# Reading a nanobody's interface with an archaeal thioredoxin

The target was a thioredoxin from Archaea, a member of the family of small proteins that reduce disulfide bonds. The site lay across two helical stretches and their neighbouring loops, where hydrophobic side chains mixed with acidic ones.

The target sequence: MIKLTKRNFEQVVENSQKPVVVIFAGEWCPDCNAIYPYFQHLEETYGEEITFARAHVTKEKEFWPRKFDFQYIPTFIFFKDGTIWKKFRDEGDIERIEEVIKQVIDRE

The starting nanobody (VHH): EVQLVESGGGQVETGGSLRLSCQASGSDAGKAPFAWFRQRPGKEREFVATILAKSGGTTYGSSVKGRFTISRDNAKSTVYLQMNSLKPEDTAVYYCYAFRGGSKSWGQGTQVTVSS

Backbone model:
């Protein structure tokens, strides 16, 4: 899973030839930790068709939340052609993420 | 809004088994994904297993995969962790965790001690 940073954001997200799903997560985030293994499993299944990335929020507390207008972690943002296609709030329902992955892939 | 109570911890010898229980209560207890975490002595809390609410799909931490099994009984609002082939490094406080949008709950923890 790609580690998303300010430095690589353009290449990973804006210049991507595939849809991108980013998990915005942090240190001491139980919800994040509970879903990472399943998110990795989704990458194994769909990784040829969608790029998976993780952005760390705790160290740069306000940069990502301010840039993408969210308050809670984990937050999932799907990008297509460099723009936001869909944004989830912190719901913890991993099954919705897989449904959205299938939707974004089907529209490629 | 989900309340969690763990039980089933105790002392067991290496190679032994224990079954932890986590009883959930609250209006949404059957609708949340559940996870087990553990905190080993001197370590940060780490992921053990997750079970999804809708599909029942499961995932495991690499150190417990093949030895531990998470399951749930929605009729009893209970999540289980079957721990087999226990090792001294499995000694930890085990926490049940429920998560869904806007509502997050931890149990109080149950101690598991595996003697050599």
């Amino acid at each position: 899973m790609i580690k998303l940073t300010k430095r690589n954001f353009e290449q990973v997200v804006e210049n991507s030839q595939k849809p991108v799903v980013v998990i915005f997560a942090g240190e001491w985030c139980p919800d994040c930790n509970a879903i990472y293994p399943y998110f990795q499993h989704l990458e194994e299944t769909y990784g040829e068709e969608i790029t998976f990335a993780r952005a760390h929020v705790t160290k740069e507390k306000e940069f990502w939340p301010r840039k993408f207008d969210f308050q809670y972690i984990p937050t999932f943002i799907f990008f297509k052609d460099g723009t936001i296609w869909k944004k989830f709030r912190d719901e913890g329902d991993i099954e919705r993420i897989e449904e959205v992955i299938k939707q974004v892939i089907d529209r490629e | 809004e989900v309340q969690l109570v763990e039980s089933g911890g105790g002392q067991v010898e290496t190679g032994g088994s224990l079954r932890l229980s986590c009883q959930a209560s609250g209006s949404d207890a059957g609708k949340a994904p559940f996870a087990w975490f553990r905190q080993r002595p001197g370590k940060e809390r780490e992921f053990v297993a997750t079970i999804l609410a809708k599909s029942g799909g499961t995932t495991y931490g690499s150190s417990v995969k093949g030895r531990f099994t998470i399951s749930r009984d929605n009729a009893k609002s209970t999540v289980y962790l079957q721990m087999n082939s226990l090792k001294p490094e499995d000694t930890a406080v085990y926490y049940c965790y429920a998560f869904r949008g806007g509502s997050k709950s931890w149990g109080q923890g149950t101690q598991v001690t595996v003697s050599s």

Residues are numbered sequentially along each chain, without an antibody numbering scheme. Every structure and binding outcome here was computed, and none was measured. A script chose the changes, building each variant on the running best, the design with the strongest predicted binding up to that point.

## CDR2 and the target's helices

Leu52→Arg, in the binder's CDR2 loop, presumably made binding inferior to that of the starting design. Leucine had rested against the target's Tyr38, Ile94 and Glu95, whereas the arginine variant could not be placed on the target with confidence. An acidic neighbour might seem to invite a positive charge, but a long, charged side chain probably suited the tyrosine ring and isoleucine poorly. The starting design stayed.

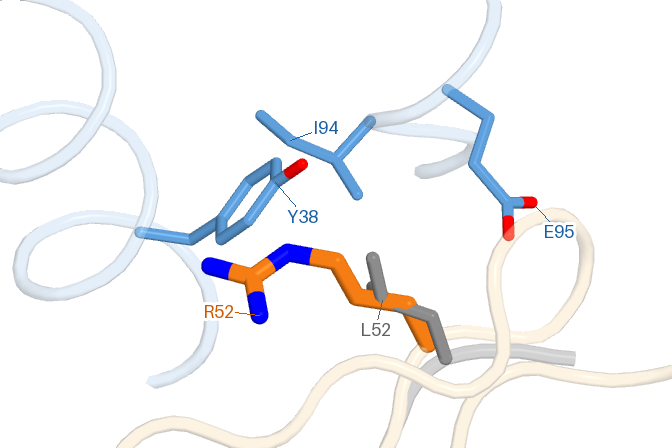
Leu52→Arg laid onto the earlier design's pose, with the old side chain in gray, the new one in orange, and the target's Tyr38, Ile94 and Glu95 in blue. Dashes in these pictures mark polar contacts in a single prediction; the discussion ignores those that don't recur across predictions.

The variant combining Lys54→Arg and Thr58→Ala, both in CDR2, was compared with the running best, and its predicted binding was judged better. Lysine had formed a salt bridge with the target's Glu99, lain against Glu95 and hydrogen-bonded to it through its own backbone. Arginine kept all of this and added a salt bridge to the target's Asp93, plausibly because its broad charged tip could span both acids. Position 58 made no lasting contact before or after, though no variant separated the two changes. Both were carried forward.

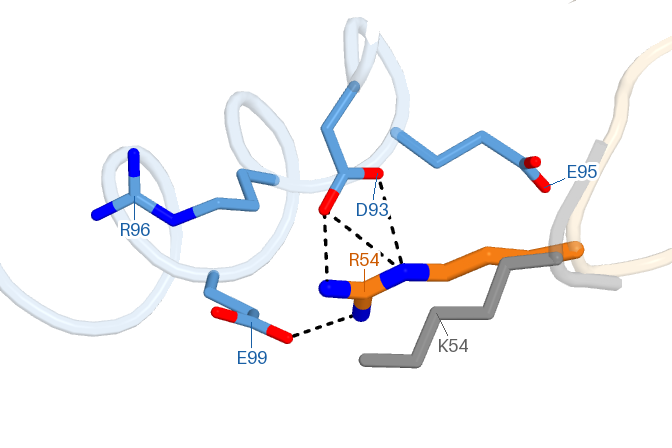
Lys54→Arg beside the target's Asp93, Glu95, Arg96 and Glu99.

With Ser55→Gly, the binder was expected to bind less tightly. This CDR2 serine had hydrogen-bonded to the target's Glu95 through both its backbone and its side chain, and the glycine variant had no dependable binding position. Losing the hydroxyl and loosening the loop were both reasonable explanations. Serine was kept.

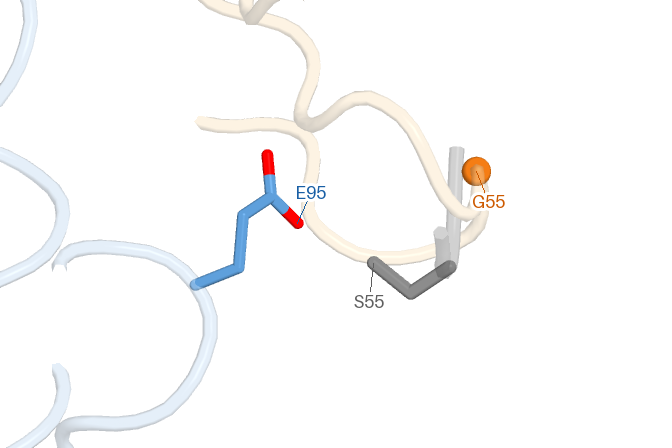
Ser55→Gly beside the target's Glu95.

Ala53→Ser together with Thr59→Val, again in CDR2, left the binder far inferior to the running best in predicted binding. The backbone of Ala53 had hydrogen-bonded to the target's Glu95, while Thr59 had leaned on the target's Pro37. The new complex was too uncertain to read. Added polarity at 53 or lost polarity at 59 may have disturbed the loop, but the contacts could not say which, and neither was kept.

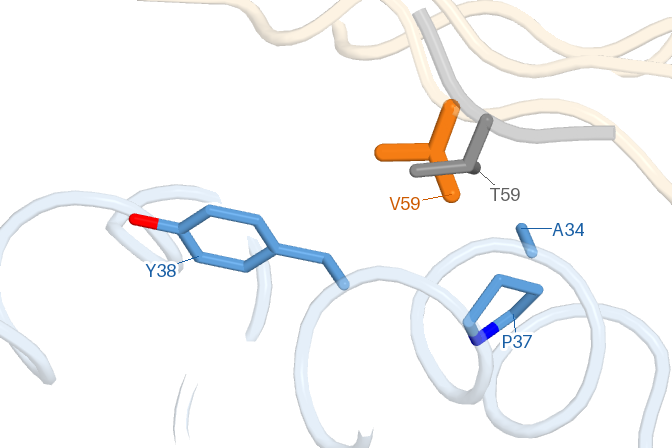
Thr59→Val with the target's Ala34, Pro37 and Tyr38.

When the Thr50→Ala variant was set against the running best, its modelled binding was much worse. At the start of CDR2, the threonine hydroxyl had hydrogen-bonded to the backbone of the target's Ala34. Alanine has no hydroxyl, and no reliable arrangement of the two proteins emerged. A bond to a helix backbone offers a fairly rigid anchor, so this one probably helped set the binder's position. Threonine stayed.

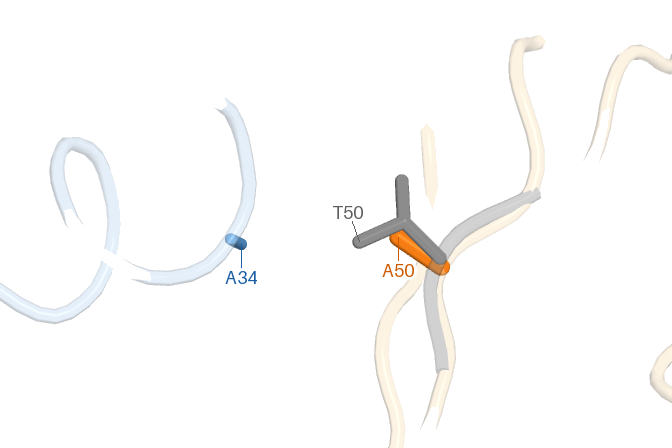
Thr50→Ala laid onto the earlier design's pose, next to the target's Ala34.

With Thr50→Ile in CDR2 and Phe99→Trp in CDR3, the binder was expected to bind far less tightly. Isoleucine could not supply threonine's hydrogen bond to the target's Ala34, and tryptophan needed more room than the phenylalanine that had lain over the target's Asp31 and Ala34. Either could have been responsible, since the variant's placement was unresolved. The pair was dropped.

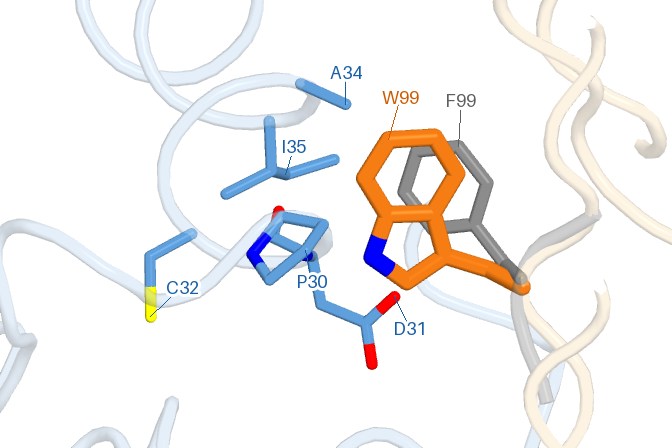
Phe99→Trp laid onto the earlier design's pose, with the target's Pro30, Asp31, Cys32, Ala34 and Ile35.

Leu52→Gln presumably made the binder far inferior to the running best at binding the target. Leucine had contacted the target's Tyr38 and Glu95, and glutamine gave no trustworthy complex. Like arginine before it, glutamine put a polar group where a hydrocarbon had met an aromatic ring, suggesting that even an uncharged polar residue fitted badly here. Leucine remained.

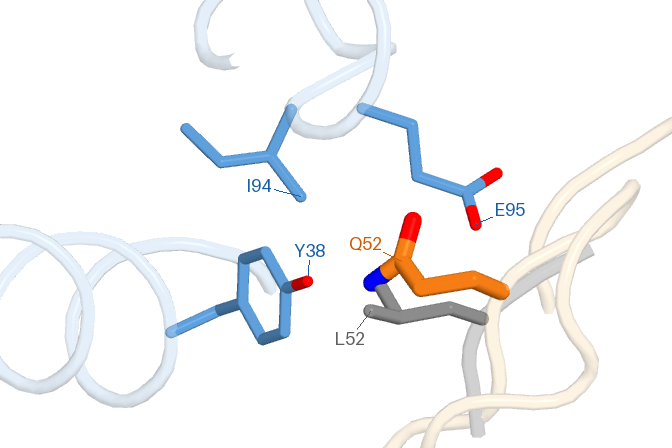
Leu52→Gln with the target's Tyr38, Ile94 and Glu95.

The variant carrying Lys31→Leu in CDR1 and Thr50→Phe in CDR2 was judged worse than the running best in predicted binding. The binder's Lys31 had no consistent partner, while Thr50 had held the backbone of the target's Ala34. Phenylalanine removed that hydroxyl and added a large ring, a plausible cost that could not be separated from the CDR1 change. The resulting orientation was uncertain, and both changes were discarded.

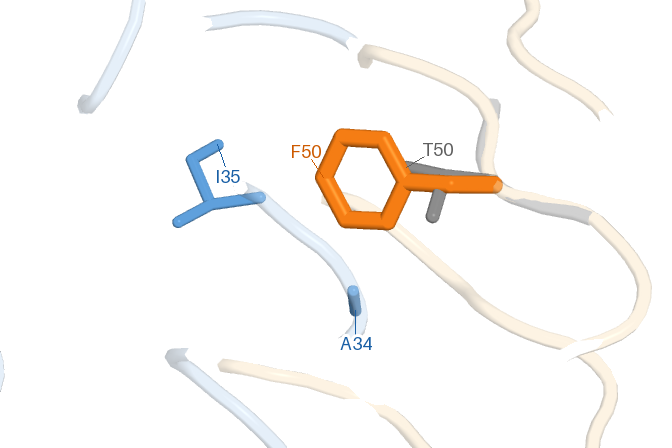
Thr50→Phe laid onto the earlier design's pose, near the target's Ala34 and Ile35.

With Leu52→Ile, binding was expected to be much weaker. Leucine's contacts with the target's Tyr38 and Glu95 gave way to another unresolved complex. Isoleucine is hydrophobic and the same size as leucine, but it branches closer to the backbone. Taken with arginine and glutamine, this suggested that the spot depended on leucine's shape as well as its nonpolar character, and leucine was kept.

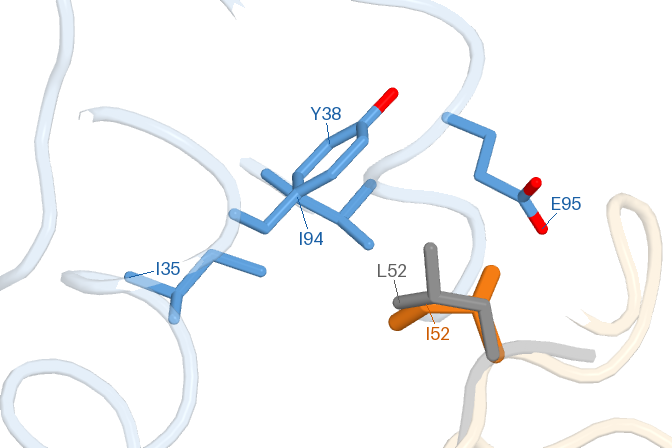
Leu52→Ile laid onto the earlier design's pose, with the target's Ile35, Tyr38, Ile94 and Glu95.

## CDR1 at the edge of the site

Ala29→Ser, in CDR1, made the binder superior to the running best in predicted binding. Neither residue touched the target consistently, so direct contacts did not explain the gain. Elsewhere, the binder's Pro33 now met the target's Ile94 and its Arg100 reached the target's Pro74 and Asp90, while its Phe37 lost touch with the target's Ala34. The small polar side chain may have shifted how the loops sat. Ser29 was carried forward.

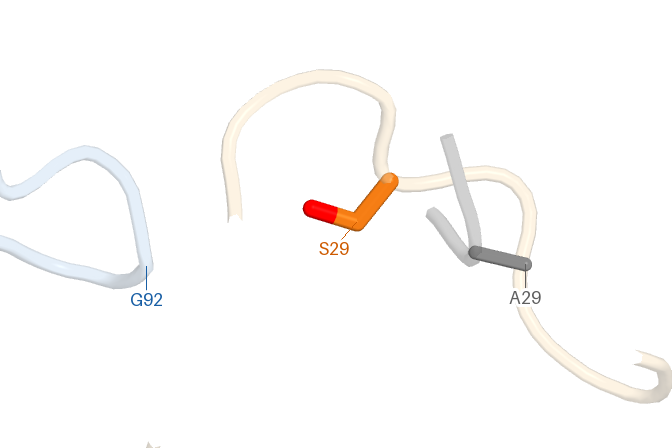
Ala29→Ser and the target's Gly92, with the old binder laid onto the new pose.

The Pro33→Asn variant, also in CDR1, was weighed against the new running best, and its computed binding was better. Proline had sat against the target's Ile94, whereas asparagine only grazed Ile94 and Asp90. In CDR3, the binder's Phe99 traded contact with the target's Ile35 for Ala34. The binder's Arg100 gave up hydrogen bonds with the target's Asp31 and Pro74, settling against Gly92 and bonding to its backbone. Removing proline's backbone constraint may have allowed this rearrangement. Asn33 joined the running best.

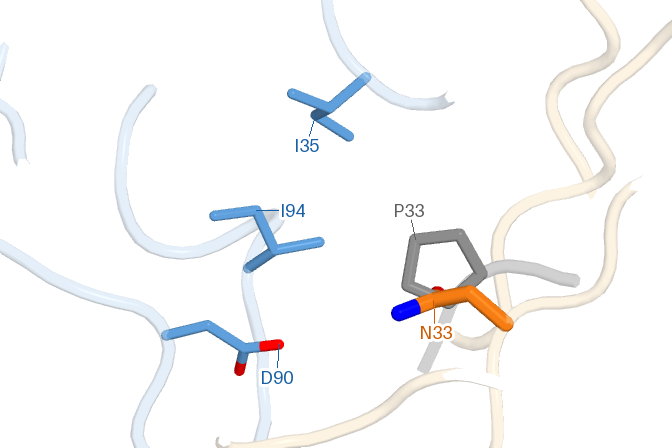
Pro33→Asn with the target's Ile35, Asp90 and Ile94.

## CDR3 and CDR2 across the acidic surface

With Arg100→Gln in CDR3, the binder was expected to bind less tightly. Glutamine lay against the target's Gly92 and hydrogen-bonded to its backbone just as arginine had, so the contacts did not account for the loss. One possibility was that a positive charge helped near the target's Asp90, Glu91 and Asp93 even without a salt bridge. Arginine stayed.

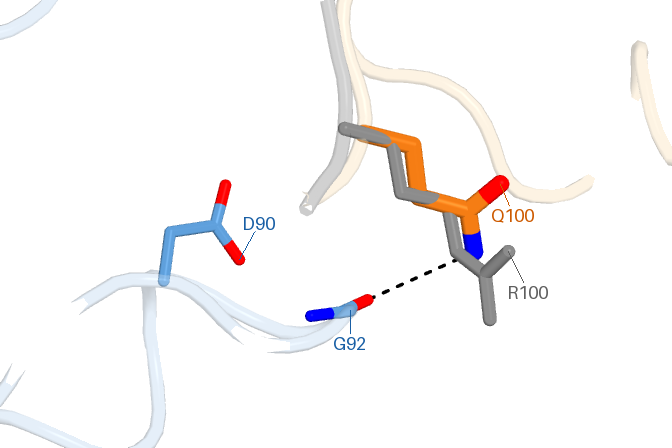
Arg100→Gln beside the target's Asp90 and Gly92.

Thr50→Ser with Arg100→Lys presumably left binding far inferior to that of the running best. Serine kept the hydrogen bond to the target's Ala34 and also nestled against it, and lysine kept arginine's interactions with the target's Gly92. The visible loss lay elsewhere, in the salt bridge from the binder's Arg54 to the target's Glu99. These conservative swaps may have nudged the whole binder, though neither could be blamed alone. Both were dropped.

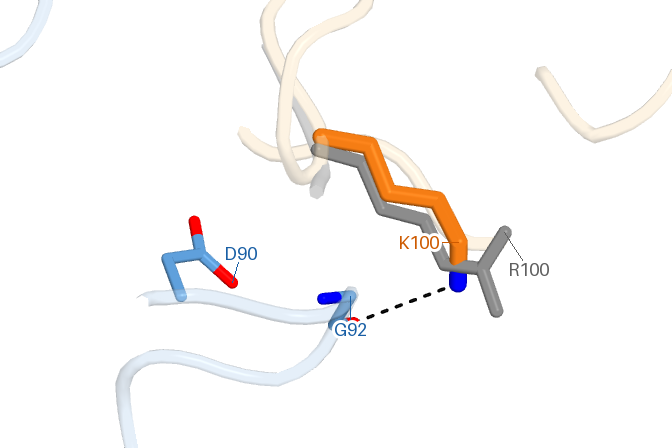
Arg100→Lys beside the target's Asp90 and Gly92.

The variant with Asn33→Leu in CDR1 and Tyr97→Trp in CDR3 was judged much worse in predicted binding. The binder's Asn33 had only brushed the target's Asp90 and Ile94, but Tyr97 had covered the target's Pro30 and Asp31 and hydrogen-bonded to that aspartate. No convincing complex remained. Tryptophan's bulk and lack of a hydroxyl were possible causes, as was the hydrophobic leucine, and neither change was kept.

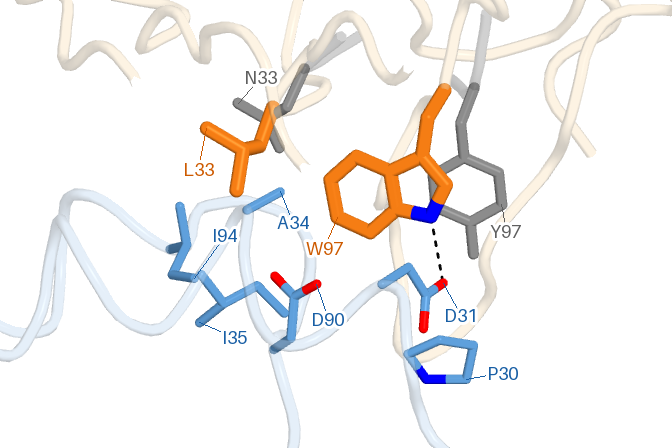
Tyr97→Trp and Asn33→Leu with the target's Pro30, Asp31, Ala34, Ile35, Asp90 and Ile94.

With Ser55→Arg in CDR2, the binder was expected to bind far less tightly. Arginine retained the backbone hydrogen bond to the target's Glu95, lay along that residue and formed a salt bridge with the target's Glu98. The binder's Thr50, Arg54 and Phe99 gained contacts too. Yet serine's side-chain bond to Glu95 was gone, and glycine had lacked that hydroxyl as well. The short hydrogen bond may have been worth more than a flexible salt bridge, although the contacts left the size of the drop unexplained. Serine remained.

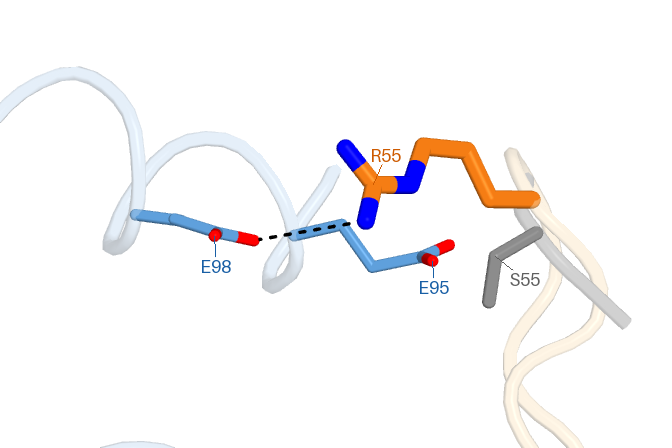
Ser55→Arg with the target's Glu95 and Glu98.

Tyr97→Ala made the binder far inferior to the running best in modelled binding. The tyrosine had spanned the target's Pro30 and Asp31, and without it the binder found no well-defined position. An aromatic face pairs well with a proline ring, and a phenolic hydroxyl with a carboxylate, so alanine probably gave up both advantages at once. Tyrosine was kept.

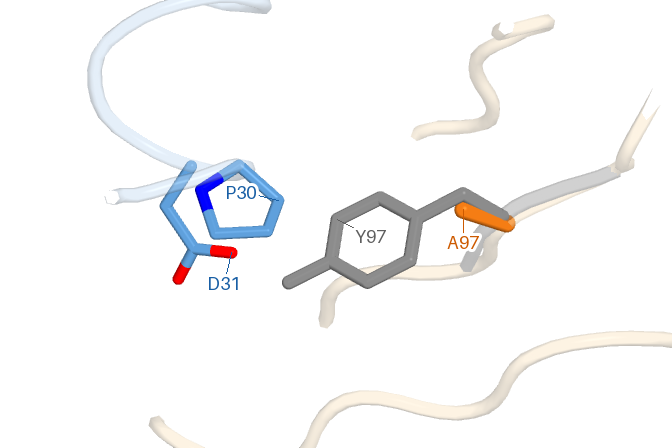
Tyr97→Ala laid onto the earlier design's pose, with the target's Pro30 and Asp31.

The Arg54→Met variant was compared with the running best, and its predicted binding was much worse. Methionine touched the target's Asp93 and Glu95 and preserved the backbone bond to Glu95, while the binder's Phe99 regained the target's Ile35. The salt bridges to the target's Asp93 and Glu99 were lost, however. Arginine had sat close to the target's like-charged Arg96, but attraction to the acids apparently outweighed that repulsion. Arginine stayed.

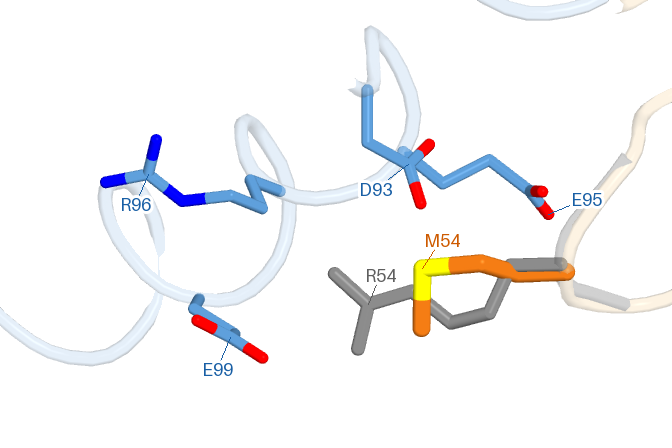
Arg54→Met with the target's Asp93, Glu95, Arg96 and Glu99.

With Ser55→Thr in CDR2 and Gly101→Ser in CDR3, binding was expected to be much weaker. Threonine preserved both hydrogen bonds to the target's Glu95 and pressed against it. Gly101 had hydrogen-bonded through its backbone to the target's Asp90, whereas serine merely skimmed Asp90, Glu91 and Gly92. Glycine may have permitted a backbone shape that serine could not adopt, but threonine's extra methyl could also have contributed. The pair was discarded.

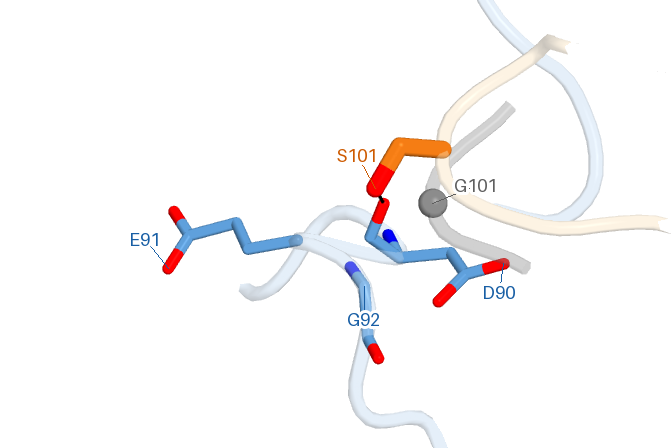
Gly101→Ser beside the target's Asp90, Glu91 and Gly92.

Gly102→Ser, one step further along CDR3, presumably left binding on par with that of the running best. Glycine had made only glancing contact with the target's Tyr72 and Asp90, and serine made none that lasted, so there was probably little to lose. The running best kept its glycine.

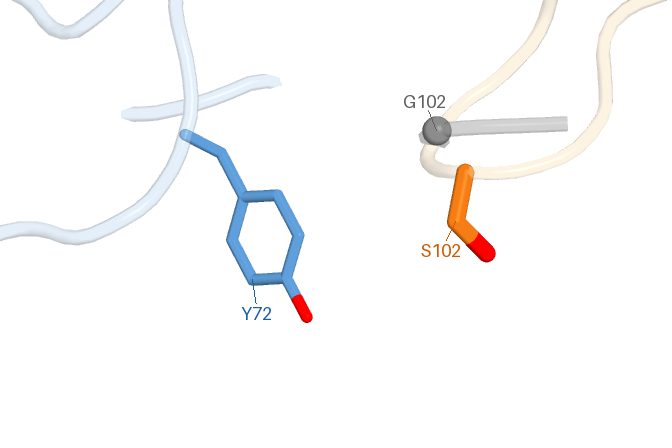
Gly102→Ser near the target's Tyr72.

## The whole interface

The best design overall carried Ala29→Ser, Pro33→Asn, Lys54→Arg and Thr58→Ala. Its predicted binding was far better than the starting design's, and its interface was modelled with confidence.

Its sequence: EVQLVESGGGQVETGGSLRLSCQASGSDSGKANFAWFRQRPGKEREFVATILARSGGATYGSSVKGRFTISRDNAKSTVYLQMNSLKPEDTAVYYCYAFRGGSKSWGQGTQVTVSS

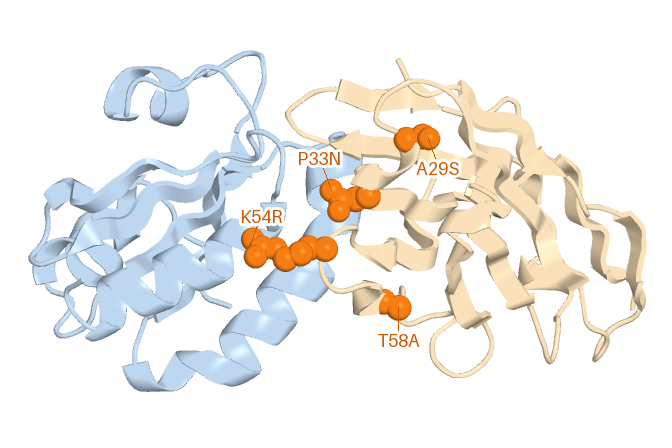
The final complex, with the target in pale blue, the binder in pale orange and the side chains that differ from the start as orange spheres.

The predictions favored a binder that met the target's helix around Ala34 with aromatic rings and well-placed hydroxyls. The framework's Phe37, Phe47 and Trp106 joined CDR3's Tyr97 and Phe99 on that surface, with Thr59 against the target's Pro37. The binder's Tyr97 bonded to the target's Asp31, and its Thr50 to the backbone of Ala34. Beside the target's Tyr38, binder position 52 did best with leucine.

Across the acidic stretch, the predictions favored arginine at binder position 54 to bridge the target's Asp93 and Glu99, and a small serine at 55 to hold Glu95. Arginine at 100 and glycine at 101 suited the target's loop around Asp90 and Gly92. In CDR1, Ser29 and Asn33 were preferred despite little direct contact, probably for their effect on the neighbouring loops.

The changes to avoid, by the same predictions, were removing the hydroxyls at binder positions 50 and 55, trimming Tyr97, neutralizing Arg54 or Arg100, and altering the polarity or branching of Leu52.